# Minibinder variants against a Bacillota spore coat protein

Target, a spore coat protein from Bacillota: MNDIREIVTKAVIGKGKKRFKITSPLNDLRSPADSILGCWIINHKFGARKCDDSVDVKGVYDINVWYSFADNTQTEVARQTIEYDDQVNVHRTIRDCLYEGDEVIARTIQQPTCVDARIEDGEIVVEVEFEIVVEVIGETKMRVSILGPVENDCDTDDEEDEIDQQINPNFLKNSPFRGE

Starting binder: MSPFEKAFLEFIDMGGEQIKDQPELEELEEVKEELRKIFESGDKSLVPELKEKAIEAGKIIYKGLKEKGDPSAPKNVEDFLEMAKQVIDNFKNQ

Folding the sequences together gives this model.
């Protein structure tokens, strides 16, 4: 029988993921556009803040479109900063947490990318897609199984720090204490 | 310098902005100046050099984005090289 200990630790207590698709018109062109030569999305910055059952996400990015005008005889780069304000729903990953703090870790898993750019009545319309993952950090108490001694290299005594932690909130099927 | 050439140099600047903390930025600026000189010359015999330098700029941007772990690096370079194709065609046909 393994020695069982309770620990208190910070852990991911909730997760969320959302794919965003934002359609933006570029309205301040020098002239009606004839064709689109390229599109580049840069300078994505965002922040996240925990709310009740969700995470608020606010950010900005720059749309840059190289287009032709004047019967394809001239070109220009149109640039527009887009702001967004949205929410990511969070599902609980740990059922019994001691404290739900304000701490959120958020990251992009897909940077803003132009997935479509088209001309409508001489105006440019751009579709941008990105994906954000959020993780809510809280404190939880969990039971861990202590494995056998780990050899240590202490020169002065042979006491061992034998604390192994398994950070899986879902019990493994092979747990020594199944069915409690 | 044509509007196509000015726009392309602006896209190189945008690539530089994305890699501003990478060692590749200095190399990109050098290639940009070489491209500017070719554009200002108007010398169509330099089309092979123009193509080589435009591709080199794309490779530098790719390397800088990849080194910082930016997952958009392949798409961004693909878009850049398509724009390079447009400016090269314009330069050839002037």
């Amino acid at each position: 029988m393994n020695d069982i200990r309770e620990i208190v630790t910070k852990a991911v207590i909730g997760k969320g993921k959302k794919r965003f698709k934002i359609t933006s018109p570029l309205n301040d062109l020098r002239s009606p556009a004839d064709s689109i030569l390229g599109c580049w999305i840069i300078n994505h910055k965002f922040g996240a803040r925990k709310c009740d059952d969700s995470v608020d996400v606010k950010g900005v990015y720059d749309i840059n479109v190289w287009y032709s005008f004047a019967d394809n005889t001239q070109t220009e780069v149109a640039r527009q900063t887009i702001e967004y304000d949205d929410q990511v729903n969070v599902h609980r990953t740990i059922r019994d947490c001691l404290y739900e703090g304000d701490e959120v870790i958020a990251r992009t898993i897909q940077q803003p990318t132009c997935v479509d750019a088209r001309i409508e009545d001489g105006e440019i319309v751009v579709e941008v897609e990105f994906e954000i993952v959020v993780e809510v950090i809280g404190e939880t108490k969990m039971r861990v199984s202590i494995l056998g001694p780990v050899e240590n290299d202490c020169d002065t005594d042979d006491e061992e720090d034998e604390i192994d932690q398994q950070i899986n909130p879902n019990f493994l099927k092979n747990s020594p204490f199944r069915g409690e | 310098m044509s509007p196509f050439e000015k726009a392309f140099l602006e896209f190189i600047d945008m690539g530089g902005e994305q890699i501003k903390d990478q060692p590749e930025l200095e190399e990109l600026e050098e290639v940009k100046e070489e491209l500017r000189k070719i554009f200002e010359s108007g010398d169509k015999s330099l089309v092979p050099e123009l193509k080589e330098k435009a591709i080199e700029a794309g490779k530098i941007i790719y390397k800088g984005l990849k080194e910082k772990g930016d997952p958009s690096a392949p798409k961004n370079v693909e878009d850049f090289l398509e724009m390079a194709k447009q400016v090269i065609d314009n330069f050839k046909n002037q």

The structures and binding effects described here, however plausible, are computed predictions and have not been measured.

## 1. F4G

Predicted binding is reduced by F4G relative to the starting design, which remains the incumbent. F4, in the binder's helix 1, rests against target L37, W66 and T75. Glycine takes away the whole side chain, probably leaving this largely hydrophobic patch uncovered, and the variant cannot be placed on the target with confidence.

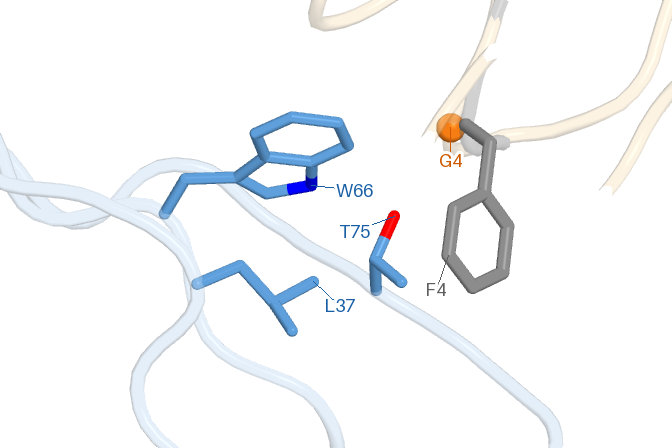
F4G beside target L37, W66 and T75, with the old side chain in gray, the new residue in orange and target residues in blue. These views use one predicted model apiece and draw its polar contacts as dashes; a bond that most other predictions lack is treated as absent in the text.

## 2. A7Y and F11W

With A7Y and F11W together, predicted binding is reduced. In helix 1 of the incumbent, A7 touches target W66, while F11 lies against target W40, W66 and V77. Both replacements add bulk and may crowd the tryptophans, but the variant has no reliable pose, and this pair alone cannot show which mutation is responsible. Neither is kept.

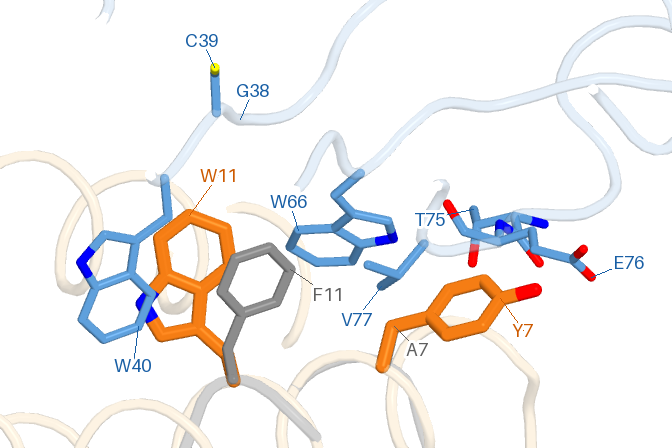
A7Y and F11W among target residues including W40, W66, T75 and V77.

## 3. P3N and M83L

Pairing P3N with M83L reduces predicted binding, so both are dropped. Binder P3, early in helix 1, makes a backbone hydrogen bond to target T75, and M83 in helix 4 covers target G38 and W66. Asparagine may loosen the start of the helix, or branched leucine may fit less well than flexible methionine. No dependable model of the complex emerges to distinguish these ideas.

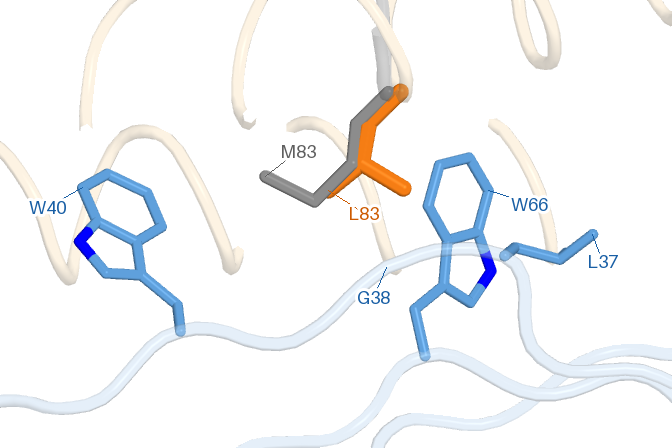
M83L near target L37, G38, W40 and W66.

## 4. N76F

The N76F variant has reduced predicted binding and is set aside. N76, in binder helix 4, both hydrogen-bonds to target W40 and packs against it. Phenylalanine could in principle stack with a tryptophan, yet no convincing bound arrangement is found. The position may need a smaller or more polar side chain.

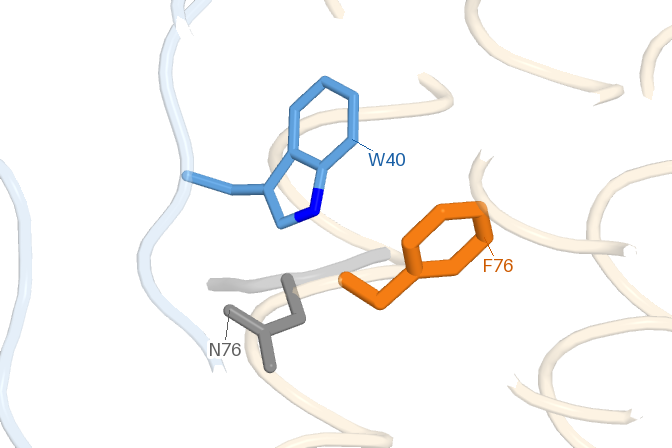
N76F next to target W40.

## 5. F11W

On its own, F11W reduces predicted binding, and the incumbent stands. The binder's phenylalanine already meets target W40, W66 and V77, so the larger indole ring plausibly lacks room, although its placement is uncertain. This mutation could account for the loss in variant 2, leaving the effect of A7Y unknown.

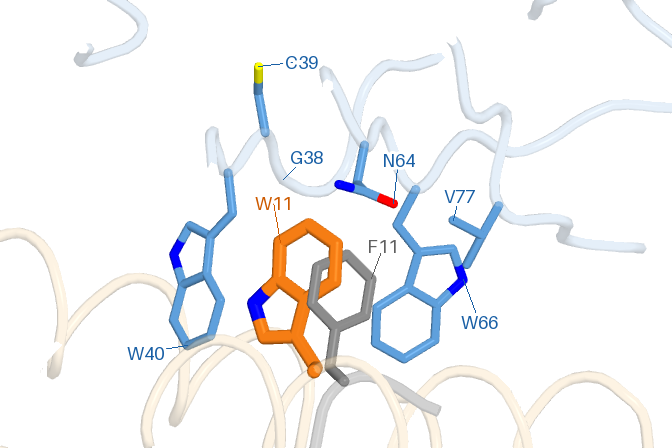
F11W with nearby target residues including W40, N64, W66 and V77.

## 6. P71N

Predicted binding is improved by P71N, and this variant becomes the incumbent. Proline, in the binder loop before helix 4, packs against target Q111, whereas asparagine only grazes target T108 and Q111. These contacts do not explain the gain. One possibility is that releasing proline's backbone constraint lets the loop settle more comfortably.

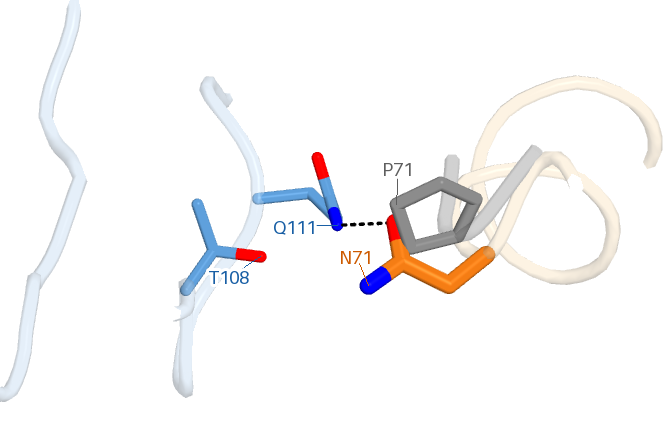
P71N beside target T108 and Q111.

## 7. F11A

F11A greatly improves predicted binding and is carried forward with P71N. In place of a ring lying against target W40, W66 and V77, the binder has an alanine that touches W66 and makes a backbone hydrogen bond to W40.

The binder also shifts. Its E10 gains a hydrogen bond and packing with target W66, and its M14 reaches the same residue. In exchange, binder F4 leaves W66, and target W40 loses a backbone hydrogen bond with binder N76 and packing from binder M83. Alanine ranks above phenylalanine here, and phenylalanine above tryptophan, suggesting that bulk at position 11 keeps helix 1 from seating well against the target's own large rings.

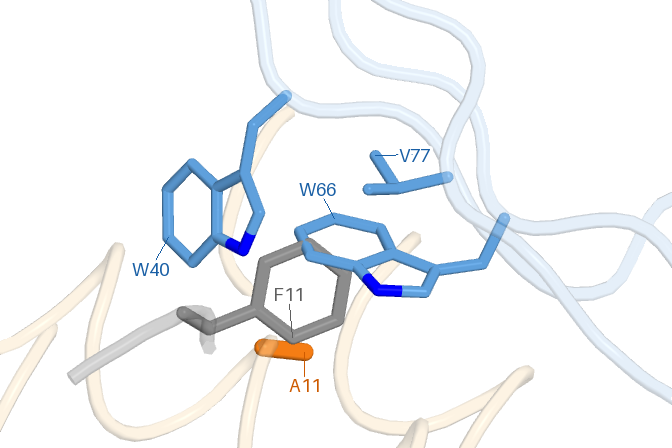
F11A with target W40, W66 and V77.

## 8. N71L

With N71L, predicted binding is sharply reduced, and asparagine stays. In the incumbent's shifted pose, binder N71 hydrogen-bonds to the backbone of target I109 and Q111. Leucine is similar in size but has no side-chain amide to make these bonds, which may be why the variant finds no well-defined position on the target.

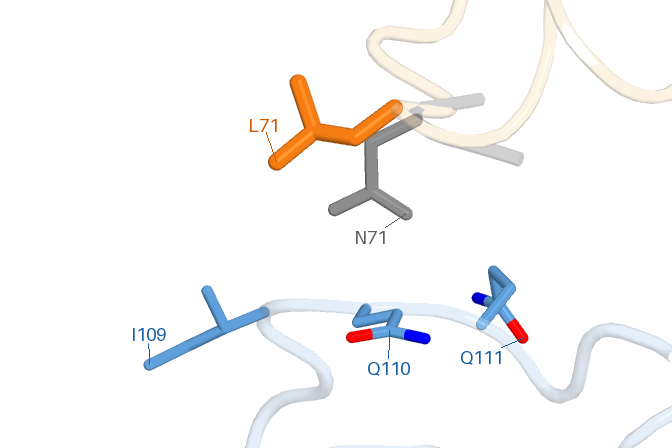
N71L alongside target I109, Q110 and Q111.

## 9. F80Y

A large reduction in predicted binding follows F80Y, which is not kept. F80, in binder helix 4, leans on target W40. Tyrosine adds only a hydroxyl, but such a group can be costly in a tight, nonpolar space with no hydrogen-bond partner. That explanation is tentative, since the variant's pose is unreliable.

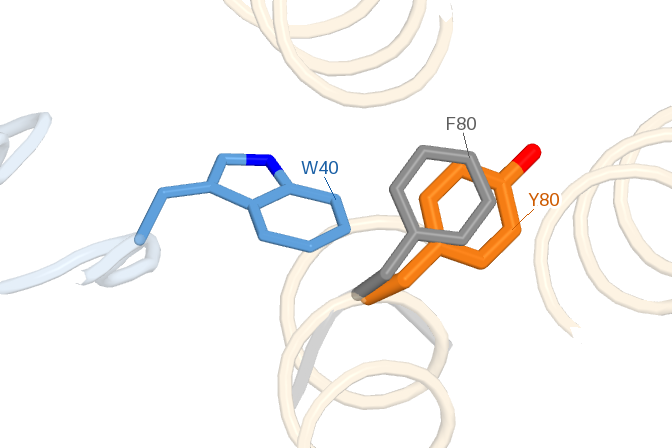
F80Y next to target W40.

## 10. K75E

Predicted binding is greatly reduced when K75E is introduced, so the incumbent keeps its lysine. K75, in binder helix 4, lies against target T113. Glutamate shortens the side chain and reverses its charge, and the complex is no longer modelled with confidence. The lysine has no salt bridge with the target, so its contacts do not establish charge as the cause.

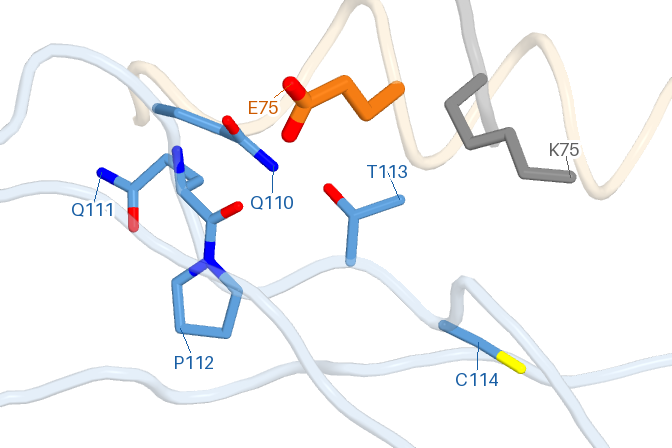
K75E near the target stretch from Q110 to C114.

## 11. K75M

K75M also leaves predicted binding much reduced and is discarded. Methionine might be expected to mimic the lysine's packing against target T113, but no trustworthy pose results. Both replacements at binder position 75 remove the terminal amine, suggesting that it contributes something a long, flexible chain alone cannot supply.

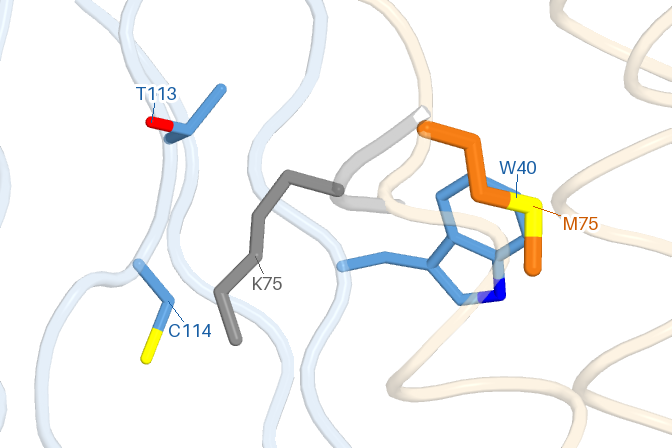
K75M with target W40, T113 and C114.

## 12. K51A and N71P

Together, K51A and N71P strongly reduce predicted binding, and neither is retained. K51, in binder helix 3, has no consistent contact with the target. Restoring proline to the binder loop removes the amide that bonds to the backbone of target I109 and Q111. Variants 6 and 8 make this the likelier cause, but the pose is uncertain and an effect of K51A cannot be excluded.

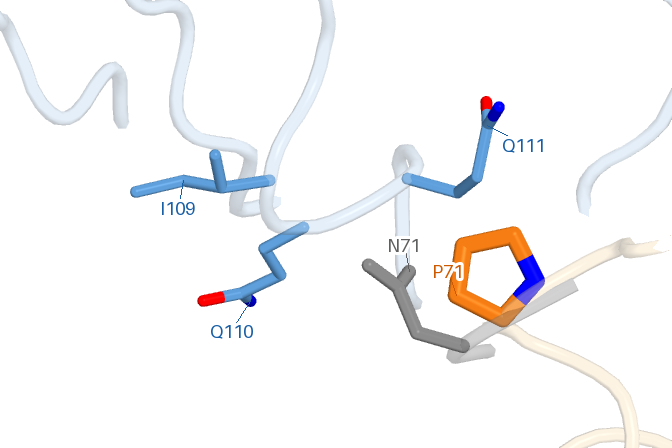
N71P beside target I109, Q110 and Q111.

## 13. Q86F

For Q86F, predicted binding is greatly reduced, and the incumbent holds. Q86, in binder helix 4, hydrogen-bonds to the backbone of target L37, while phenylalanine finds no lasting contact. The binder moves, losing the backbone hydrogen bond from its A11 to target W40 and the bond from its N71 to target Q111. A polar contact at position 86 may therefore help align distant parts of the interface.

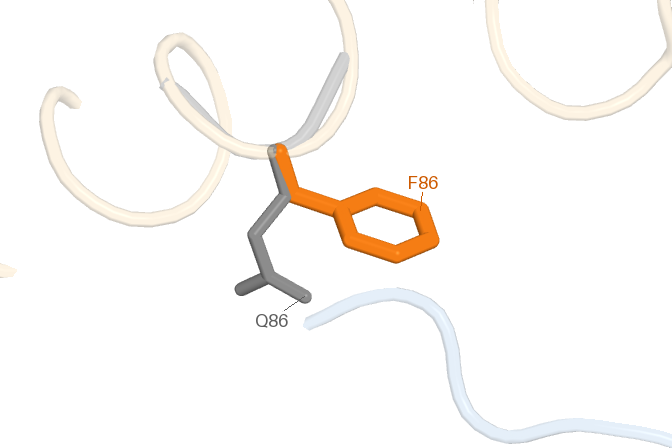
Q86F on the binder, with no target residue close enough to be drawn.

## 14. S72L

S72L reduces predicted binding by a wide margin and is not adopted. Both serine and leucine, at the start of binder helix 4, touch target Q111, but the pose changes. Binder I61 gains packing with target W40, and binder N76 bonds to the backbone of target I41. Meanwhile binder E10 loses its hydrogen bond and packing with target W66, and binder A11 loses its backbone bond to W40. The larger side chain seems to push the binder out of the seating gained in variant 7.

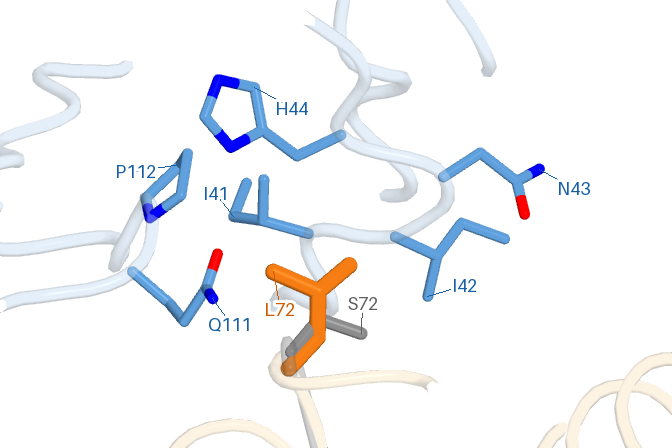
S72L with target I41, I42, N43, H44, Q111 and P112.

## 15. I61H

Predicted binding is heavily reduced with I61H, so isoleucine remains. I61, in binder helix 3, only brushes target W40, a contact too slight to explain the loss. The more polar histidine might disturb packing among the binder's own helices, but there is no credible bound structure to confirm this.

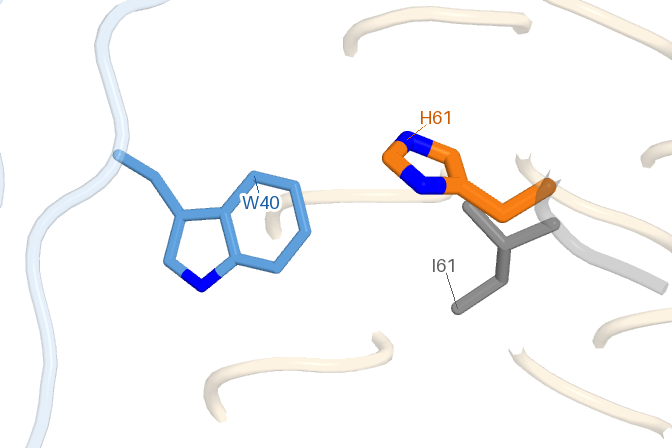
I61H near target W40.

## 16. D79N and Q86K

Combining D79N with Q86K improves predicted binding, and both helix 4 mutations enter the incumbent. Binder D79 makes only glancing contact with target C39 and C114, whereas N79 hydrogen-bonds to the C114 backbone. At binder position 86, glutamine's bond to the backbone of target L37 gives way to a lysine that bonds to the backbone of target I36 and lies along L37.

Elsewhere, binder F4 gains contact with target S68, binder Q18 moves from target I42 to W40, and binder I61 also packs against W40. The side chain of binder N71 gives up its bonds to target I109 and Q111. Both new residues can donate hydrogen bonds, which plausibly suits exposed strand backbone, but neither is tested alone, so the gain belongs to the pair.

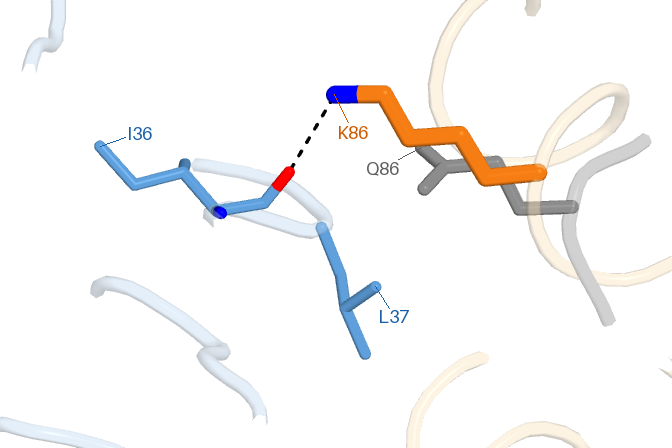
Q86K beside target I36 and L37.

## 17. A7L and N79M

The variant carrying A7L and N79M shows greatly reduced predicted binding and is dropped. Binder A7 touches only target W66, while leucine also reaches target L37, T75 and E76. Methionine at binder position 79 trades the hydrogen bond to target C114 for packing against target C39, and binder Q18 regains target I42.

Despite the added contacts, binder E10 loses its hydrogen bond and packing with W66, and binder A11 loses its backbone bond to target W40. Leucine may prop helix 1 away from the surface, the missing amide may matter, or both.

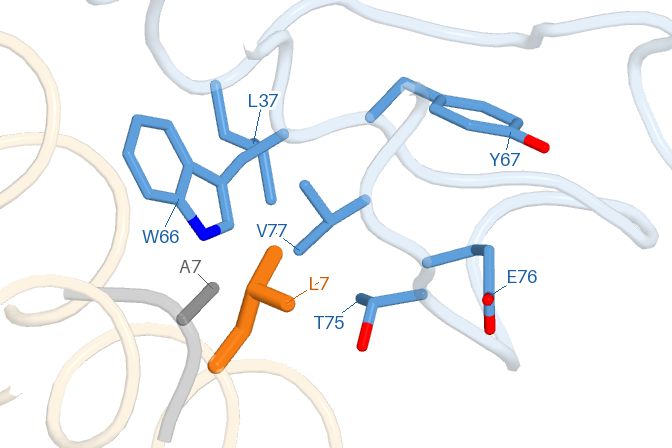
A7L among target residues including L37, W66, T75 and E76.

## 18. M14V and G15L

Predicted binding is essentially unchanged by M14V with G15L, and the incumbent is retained. In binder helix 1, M14 spans target W40, I42, N64 and W66, but valine reaches only W66. Leucine at position 15 packs against W40, which glycine hardly meets. Binder A11, N79 and M83 also gain packing on W40, while binder Q18 loses it, and A11 loses its backbone bond to W40 and its contact with W66. The gains and losses may roughly cancel.

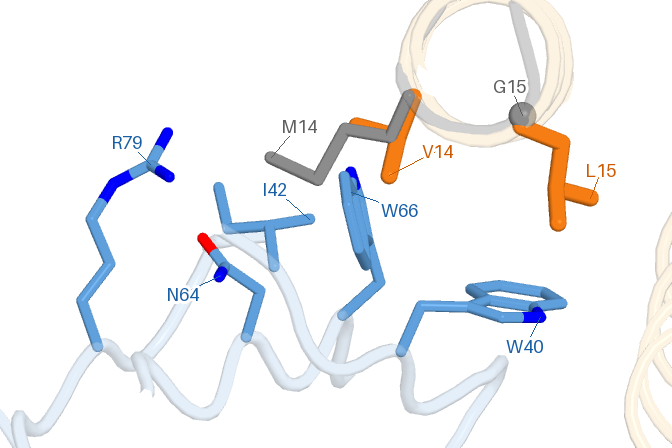
M14V and G15L with target W40, I42, N64, W66 and R79.

## The best design

Variant 16 is the best overall, carrying F11A, P71N, D79N and Q86K. Its predicted binding is greatly improved over the start, and its interface is modelled with confidence.

Final binder: MSPFEKAFLEAIDMGGEQIKDQPELEELEEVKEELRKIFESGDKSLVPELKEKAIEAGKIIYKGLKEKGDNSAPKNVENFLEMAKKVIDNFKNQ

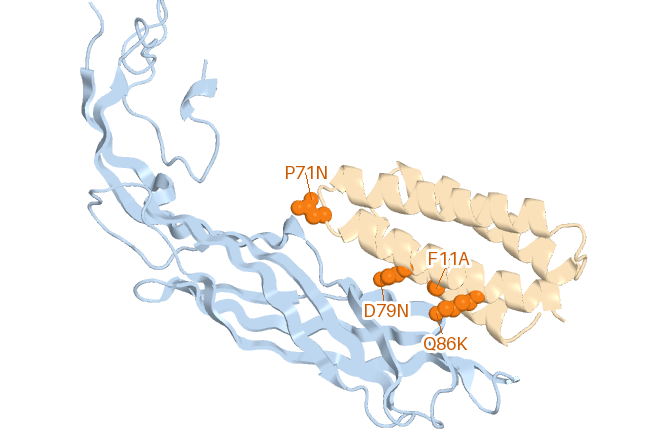
The whole final complex, with the target in pale blue, the binder in pale orange and side chains that differ from the start as orange spheres.

## What this target wants from a binder

The predictions favor a binder that fits around target W40 and W66 without crowding them. The clearest preference is for alanine at binder position 11. Alanine also appears to suit position 7, though larger residues there are tested only alongside other mutations. Around these small residues, binder E10 hydrogen-bonds to W66, and binder F4, M14, I61 and M83 supply hydrophobic contact with the tryptophans or target L37. Binder positions 14 and 15 tolerate a joint change to valine and leucine.

Along the binder's loop and helix 4, the predictions favor polar residues within reach of target backbone: N71 near target I109, and the pair N79 and K86 near target C114 and I36. They also favor keeping the binder's small S72, charged K75, polar N76 and nonpolar F80.

Changes to avoid in the binder, on this computed evidence, are aromatic bulk at 11, glycine at 4, hydrophobic replacements at 71, 72, 75, 76 or 86, charge reversal at 75, and polar rings at 61 or 80. Extra packing is no guarantee of better predicted binding, especially when helix 1 loses its hydrogen bonds to the target tryptophans.